The target is protein ENW04_00550, from Archaea.

Target sequence: MLTSKQCSLLLRLARESIQNYFENKKTLLPKEKNFQEKKGVFVTLREKGRLRGCIGLPYPRLPLGEAVVHAAKAAAFSDPRFPPLCKKELDKLEIEISILTEPREINIKKESDIKKIKPGRDGIIIYYHGYSGLLLPQVATEYKMNAKQFLEATCQKAGLSKDAWKMEGCKILTFQAQVFSEKKKNKK

Starting minibinder: MQFDAYFRHFRRLAAEIRRDGPSPQRRQRVVDFLFFVSLMRARSRRARRAQRRLMRLTERVLAAIDQ

A model of the two together, with the target as the first chain:
Amino acid sequence: MLTSKQCSLLLRLARESIQNYFENKKTLLPKEKNFQEKKGVFVTLREKGRLRGCIGLPYPRLPLGEAVVHAAKAAAFSDPRFPPLCKKELDKLEIEISILTEPREINIKKESDIKKIKPGRDGIIIYYHGYSGLLLPQVATEYKMNAKQFLEATCQKAGLSKDAWKMEGCKILTFQAQVFSEKKKNKK
Amino acid sequence: MQFDAYFRHFRRLAAEIRRDGPSPQRRQRVVDFLFFVSLMRARSRRARRAQRRLMRLTERVLAAIDQ
């Protein structure tokens, strides 16, 4: 678990990496020890509460500081759902970071196994024959989902039926996340 | 399929470069996109072939910018 100070540093790092693109500047990585561990990361960008970009690497491939820089740039400039961010949007952005534990496969074959999923604590990843879907833990909290609803929603996110988790060959993984976002100030 | 949306993104980026020319910022987008695609975990043999093809196409754009 990162401290509040460390979370603020990562949020500033994410914002700086996006700003530095427009200024053709290099982003300097902090020397913080906890940022040297490899972590899965998602960066979520919102404008006026609406999704503007959300890109990440769920598996730990890069040290945390580097992962944040690359996920932030990808969310801003390489999210296929949106045009690349323009400079005028910078002051309107709200940045959220999710730091993931390494996903671990769980064995869910019957209804009684669903209790292994803890809504609000766990995120879910589903894989089945080239289909995949991921929901972050805060999704279950935001929509007040129980474990079964959350599992079904993750299957649907993957483009599968609600009960795909029952199918042989369906892989179900869980992870946890520390989620933090920039504090807003009213700008009138 | 896992990389289909990223192929569409690549085509838009490549078209932008053809239309408007390269720039330091557009070059950086190509470099960052190539690196990010290389870090994604392909979930099948088909997805890995798609990933490799996308990387090769992106590398060609970068090489063309640097000529």

Every structure here is a prediction, and every effect on binding was judged from the modelled interface rather than measured.

The first candidate, R12W+Q25F+Q28D+R41H, was computed to be strongly unfavorable. In the starting design, binder R12 and Q25 made hydrogen bonds to the target's P80 and Y21, R41 rested against target Y59, and Q28 only grazed the surface. The candidate could not be placed reliably, so its contacts were unknown and no one mutation could be blamed. The starting design remained the incumbent.

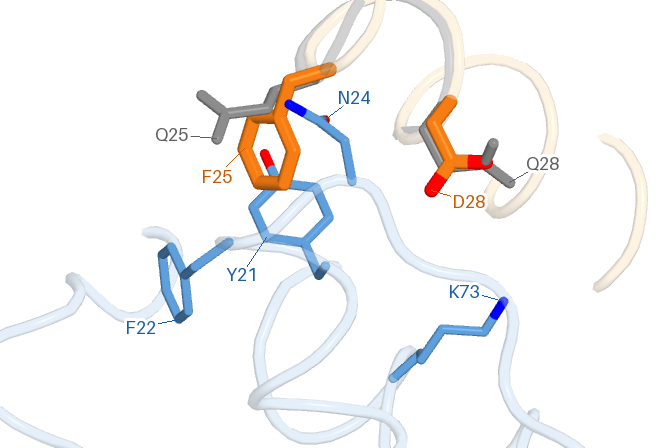
Q25F and Q28D are overlaid on the earlier pose near target Y21, F22, N24 and K73, with old side chains gray, new ones orange and target residues blue. Only one of the repeated predictions is pictured each time, with dashes for its possible hydrogen bonds; the description keeps to bonds found in a majority of the models.

S38K+R46E was computed to be favorable and became the incumbent. Neither binder S38, in helix 2, nor R46, in helix 3, had touched the target consistently. Afterward K38 just brushed target R61, and E46 still made no lasting contact. The contacts did not explain the gain.

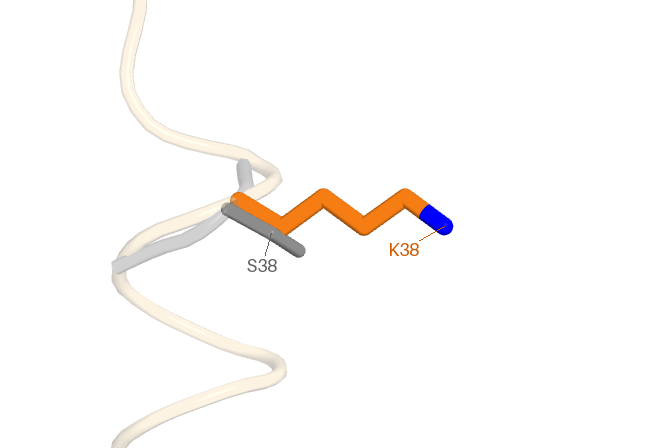
S38K is shown with no target residue close enough to be drawn.

With H9W+R43K, the computed effect was strongly unfavorable, and both mutations were dropped. In binder helix 1, W9 lay against target S78 and P80, as histidine had. In the loop after helix 2, K43 kept arginine's contact with target Y127 and added a hydrogen bond to Y59. The larger indole may have fitted poorly at position 9, but the contacts showed no clear cause.

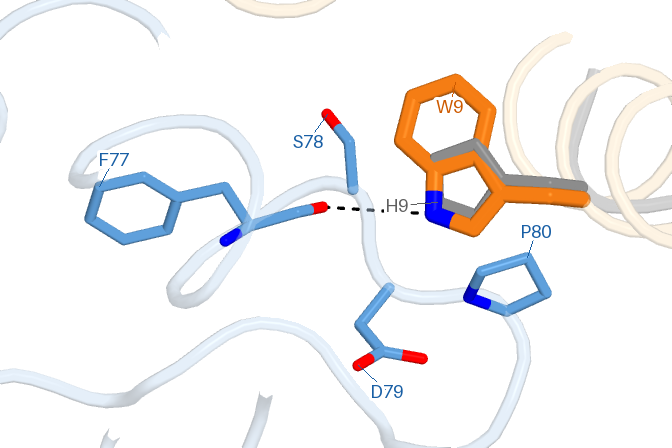
H9W is shown beside target F77, S78, D79 and P80.

Q25D+Q28F+R29Q+F35L was computed to be highly unfavorable, leaving the incumbent in place. All these mutations lay in binder helix 2. There Q25 had hydrogen-bonded to the backbone of target F22, R29 had lain against target Y21 and P84, and F35 had covered target L62 and H70, while Q28 was marginal. No dependable pose emerged. Shortening several contacting side chains together plausibly removed too much packing.

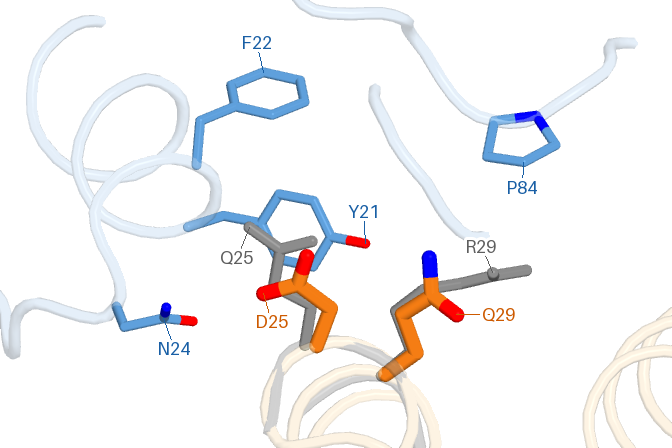
Q25D and R29Q are overlaid on the earlier pose near target Y21, F22, N24 and P84.

R29Q+F36M was also computed to be very unfavorable and was discarded. Binder F36 had sat against target I55, G56, L57 and A74, a largely nonpolar patch well suited to a broad, rigid ring. Methionine is hydrophobic too, but narrower and more flexible. With the pose uncertain and the binder's R29 shortened again, the cost of replacing the ring could not be isolated.

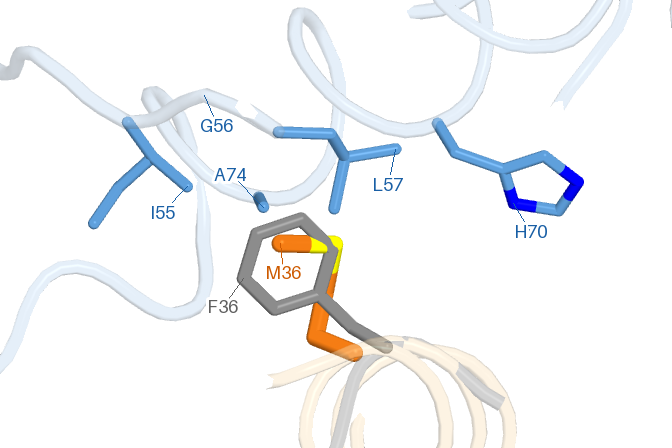
F36M is shown with target I55, G56, L57, H70 and A74.

For M1N+V37L+M40L+R43P, the computed result was essentially neutral, so the incumbent stood. Binder position 1 lost its contact with target G130 and Y131, which P43 picked up, while binder R41 took over target Y127 from position 43. Positions 37 and 40 made little or no contact either way. Binder Q2 lost its backbone hydrogen bond to target G130, and F36 its contact with target G56. Gains and losses appeared to cancel.

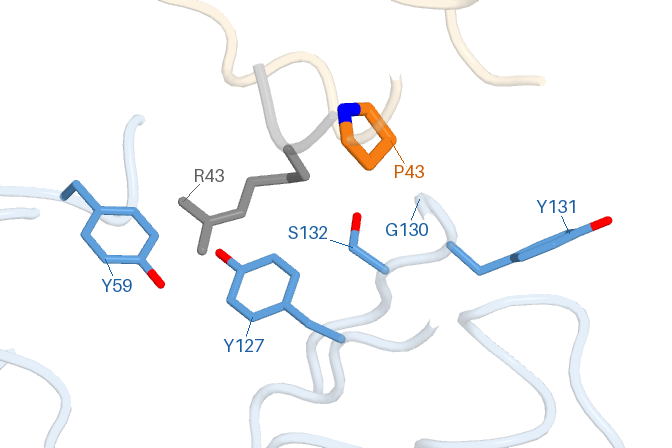
R43P is shown with target Y59, Y127, G130, Y131 and S132.

The candidate P24H+Q25K+F35R+F36I was computed to be strongly unfavorable and was set aside. Binder R35 formed a salt bridge with target E66 but left L62, and the smaller I36 kept target L57 and A74 while losing I55 and G56. Binder K25 lacked the hydrogen bond to target F22, D32 no longer packed against target K73, and position 24 stayed peripheral. A new charge pair apparently could not repay so much lost contact.

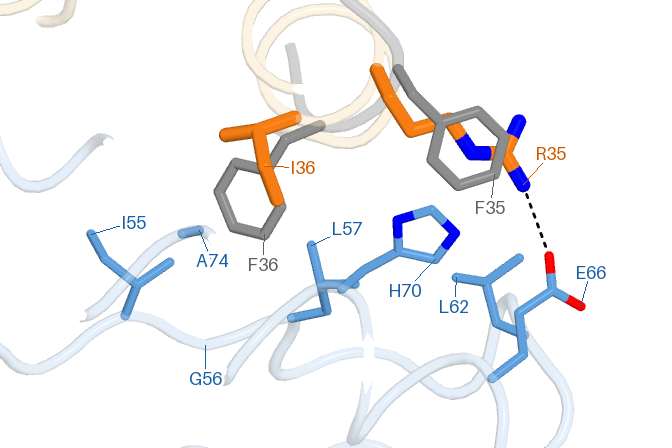
F36I and F35R are shown with target I55, G56, L57, L62, E66, H70 and A74.

M1N+R41L was computed to be favorable, and both mutations were carried forward. Binder N1 only skimmed target G130 and Y131, where methionine had packed, and L41 lay against target Y59 just as arginine had. Removing a positive charge near target R61 might have helped, but neither position gained a contact that accounted for the improvement.

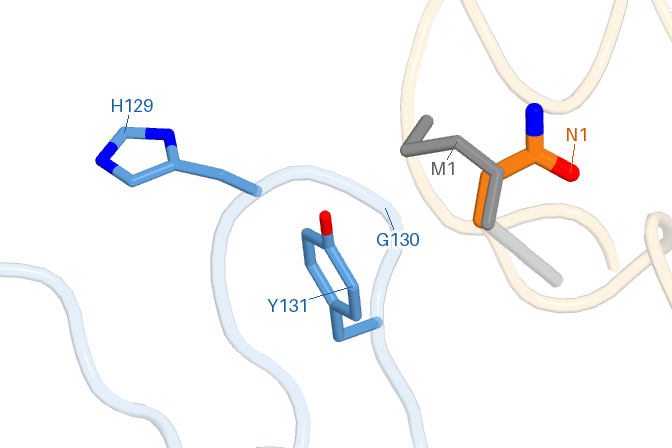
M1N is shown beside target H129, G130 and Y131.

The computed outcome of H9Q+D32Q+R43W+S44Q was sharply unfavorable, and the incumbent was kept. Binder D32 had formed a salt bridge with target K73, which neutral glutamine cannot reproduce. Binder H9 had touched target S78 and P80, R43 had by now a hydrogen bond to target Y59, and S44 had only grazed G130. The new pose was unreliable, leaving the lost charge as one suspect among several.

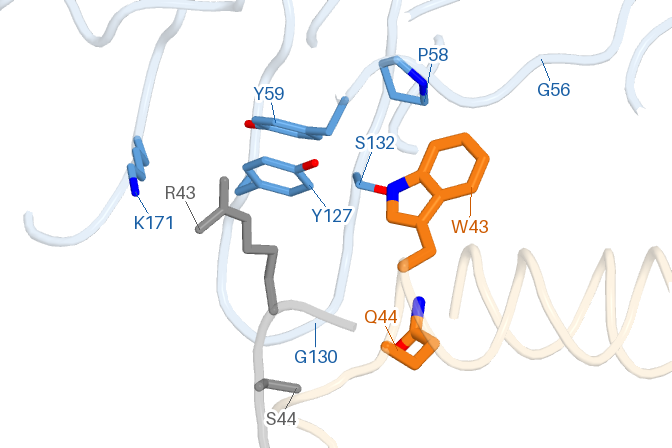
R43W and S44Q are overlaid on the earlier pose near target Y59, Y127, G130, S132 and K171.

M40L+R43F was computed to be strongly unfavorable and was not adopted. Binder L40 lost methionine's faint contacts with target L57 and R61. F43 lay against target Y59 and Y127 but gave up arginine's hydrogen bond to Y59. These modest changes did not explain so large a drop, particularly as M40L had appeared earlier in a neutral candidate.

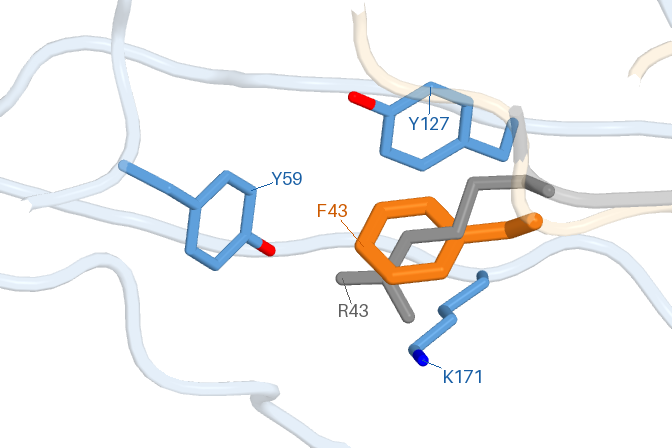
R43F is shown with target Y59, Y127 and K171.

Y6W+L41R+R43F+L57R was computed to be favorable, making it the new incumbent. At binder position 6, tyrosine had touched target P80, whereas tryptophan reached the hydrophobic I55. Restored R41 kept the contact with target Y59, and the binder's own position 57, in helix 3, stayed off the interface. F43 again met target Y59 and Y127, a reasonable setting for an aromatic ring. Since R43F had just appeared in a much poorer candidate, its value probably depended on the accompanying mutations.

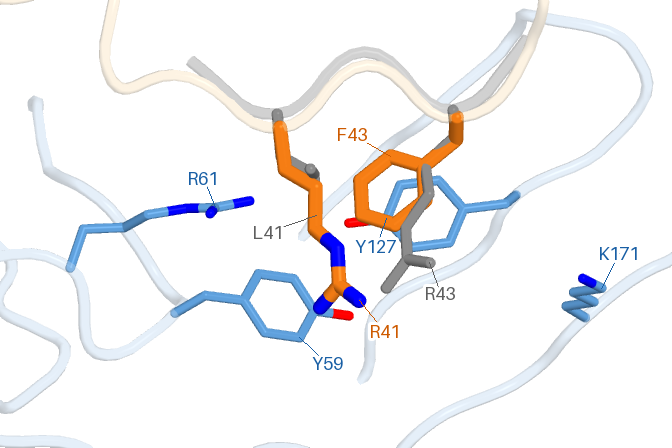
R43F and L41R are shown with target Y59, R61, Y127 and K171.

R26K+F43L was computed to be unfavorable and was dropped. Binder position 26 had no lasting target contact with either side chain. L43 still touched target Y127 but no longer reached Y59, suggesting that leucine was too small to span the tyrosines as phenylalanine did.

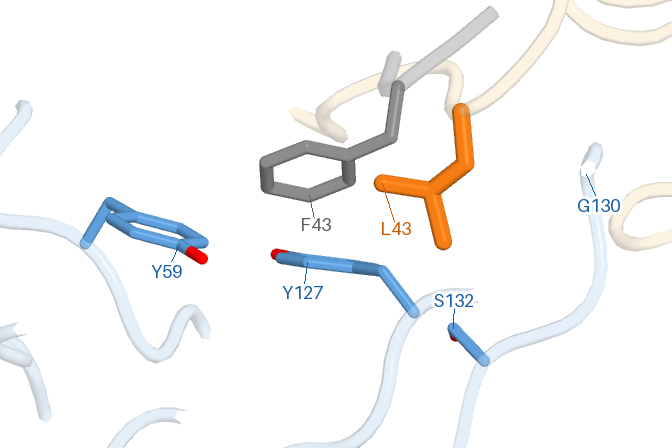
F43L is shown with target Y59, Y127, G130 and S132.

For A5L+D32A, the computed effect was heavily unfavorable, so the incumbent stayed. Binder A5 had sat against target P80, where leucine might have been crowded, and alanine at position 32 could not form the salt bridge to target K73. No trustworthy pose was obtained. As with D32Q, losing the acid coincided with a large drop, though neither mutation was tested alone.

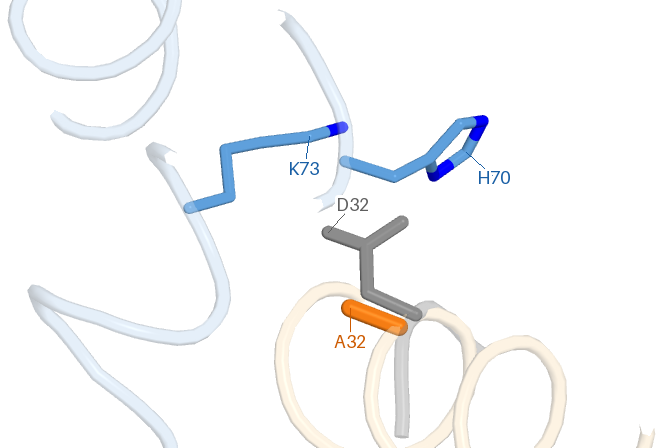
D32A is shown beside target H70 and K73.

Q2P+R8N was computed to be unfavorable and was not kept. Binder Q2 had made a backbone-to-backbone hydrogen bond with target G130, whereas P2 hardly reached that residue. Proline has no amide hydrogen and restricts the backbone, either of which could have disrupted the bond. Binder position 8 had no consistent contact before or after, making Q2P the likelier cause.

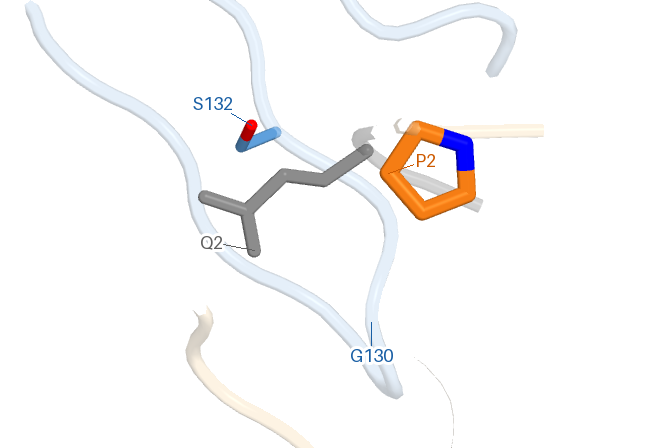
Q2P is shown beside target G130 and S132.

The pair R29E+F33M was computed to be very unfavorable, and the incumbent held. Binder R29 had lain along target Y21 and P84, while F33 had only brushed target S78. Glutamate shortened the side chain and reversed its charge. As in both R29Q candidates, the binder could not be positioned with confidence, which pointed to a need for arginine there, although F33M might also have disturbed the binder's own packing.

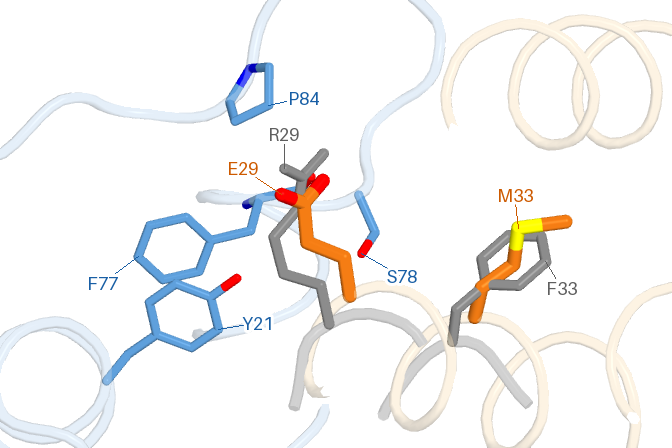
R29E and F33M are shown with target Y21, F77, S78 and P84.

L39R+F43L was computed to be unfavorable and was discarded. Binder L39 had nestled against target L57 and L62, and arginine kept only L62, bringing a charge to a nonpolar spot. Binder L43 again lost target Y59. Because the other F43L candidate had also fared worse, the share owed to L39R was unclear.

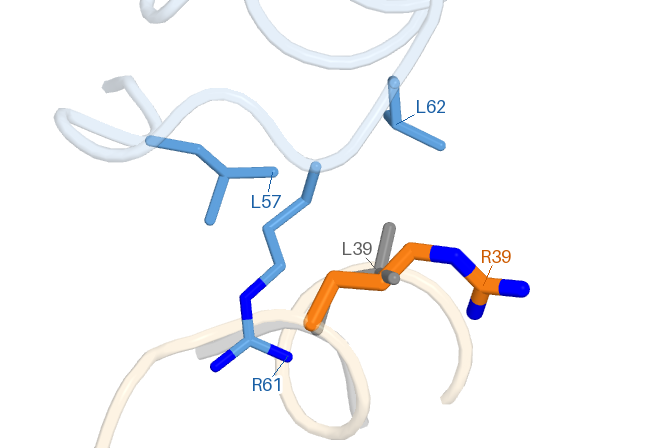
L39R is shown with target L57, R61 and L62.

N1M+A5R+H9Q+Q25T was computed to be strongly unfavorable and was not adopted. Binder M1 regained contact with target G130, and R5 still touched target P80. Binder Q9 and R12 gained hydrogen bonds to the target backbone at F77 and F82, respectively. However, Q9 lost target P80, and T25 kept target Y21 without the hydrogen bond to F22. Those losses, or extra bulk at position 5, may have outweighed the new bonds.

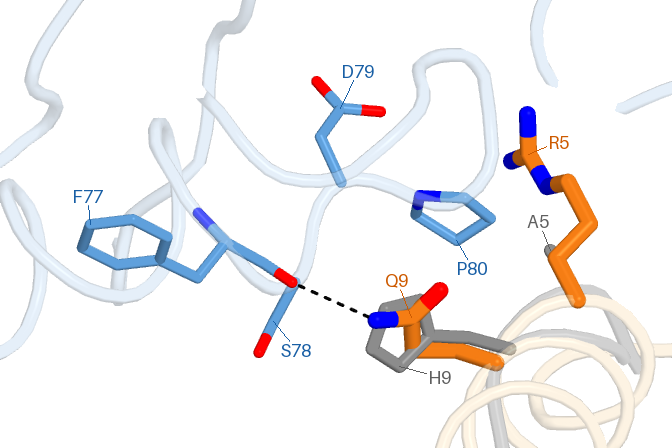
H9Q and A5R are shown with target F77, S78, D79 and P80.

The best design overall was therefore the incumbent established by Y6W+L41R+R43F+L57R. It differed from the start by M1N+Y6W+S38K+R43F+R46E+L57R, position 41 having returned to arginine. It was computed to be far more favorable than the starting design, with a confidently predicted interface.

Final minibinder: NQFDAWFRHFRRLAAEIRRDGPSPQRRQRVVDFLFFVKLMRAFSREARRAQRRLMRRTERVLAAIDQ

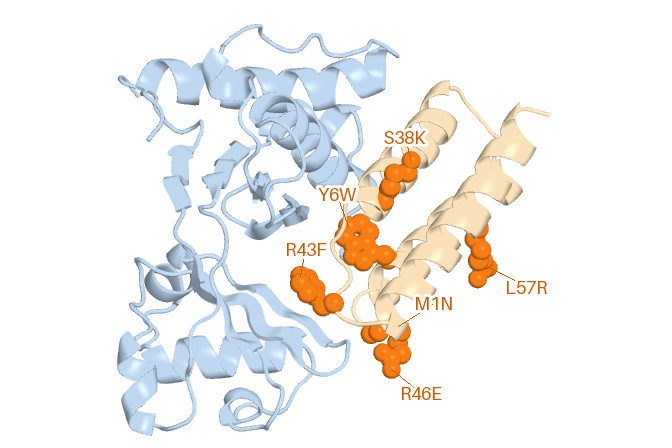
The final complex is shown with the target pale blue, the binder pale orange and side chains that differ from the start as orange spheres.

The predictions favored a binder whose helix 2 presented hydrophobic side chains to the target: F35 against L62 and H70, F36 against the patch from I55 to L57 together with H70 and A74, and L39 against L57 and L62. Along the same helix, they favored an acid at binder position 32 for target K73, a long arginine at 29 for target Y21 and P84, and glutamine at 25 to reach the backbone of target F22.

In helix 1, the preferred arrangement placed small A5, the H9 ring and hydrogen-bonding R12 around target P80, with W6 against target I55. In the loops, it kept binder Q2's backbone bond to target G130 and arginine or leucine at 41 against target Y59. Phenylalanine at 43 spanned target Y59 and Y127 and appeared preferable to leucine, though its merit depended on context.

The computed results argued against shrinking the binder's central phenylalanines, putting charges at 35 or 39, neutralizing D32, replacing R29 or H9, and placing proline at 2. New polar contacts did not rescue candidates that gave up established packing. Because mutations always came in groups, these preferences remained inferences from predicted complexes.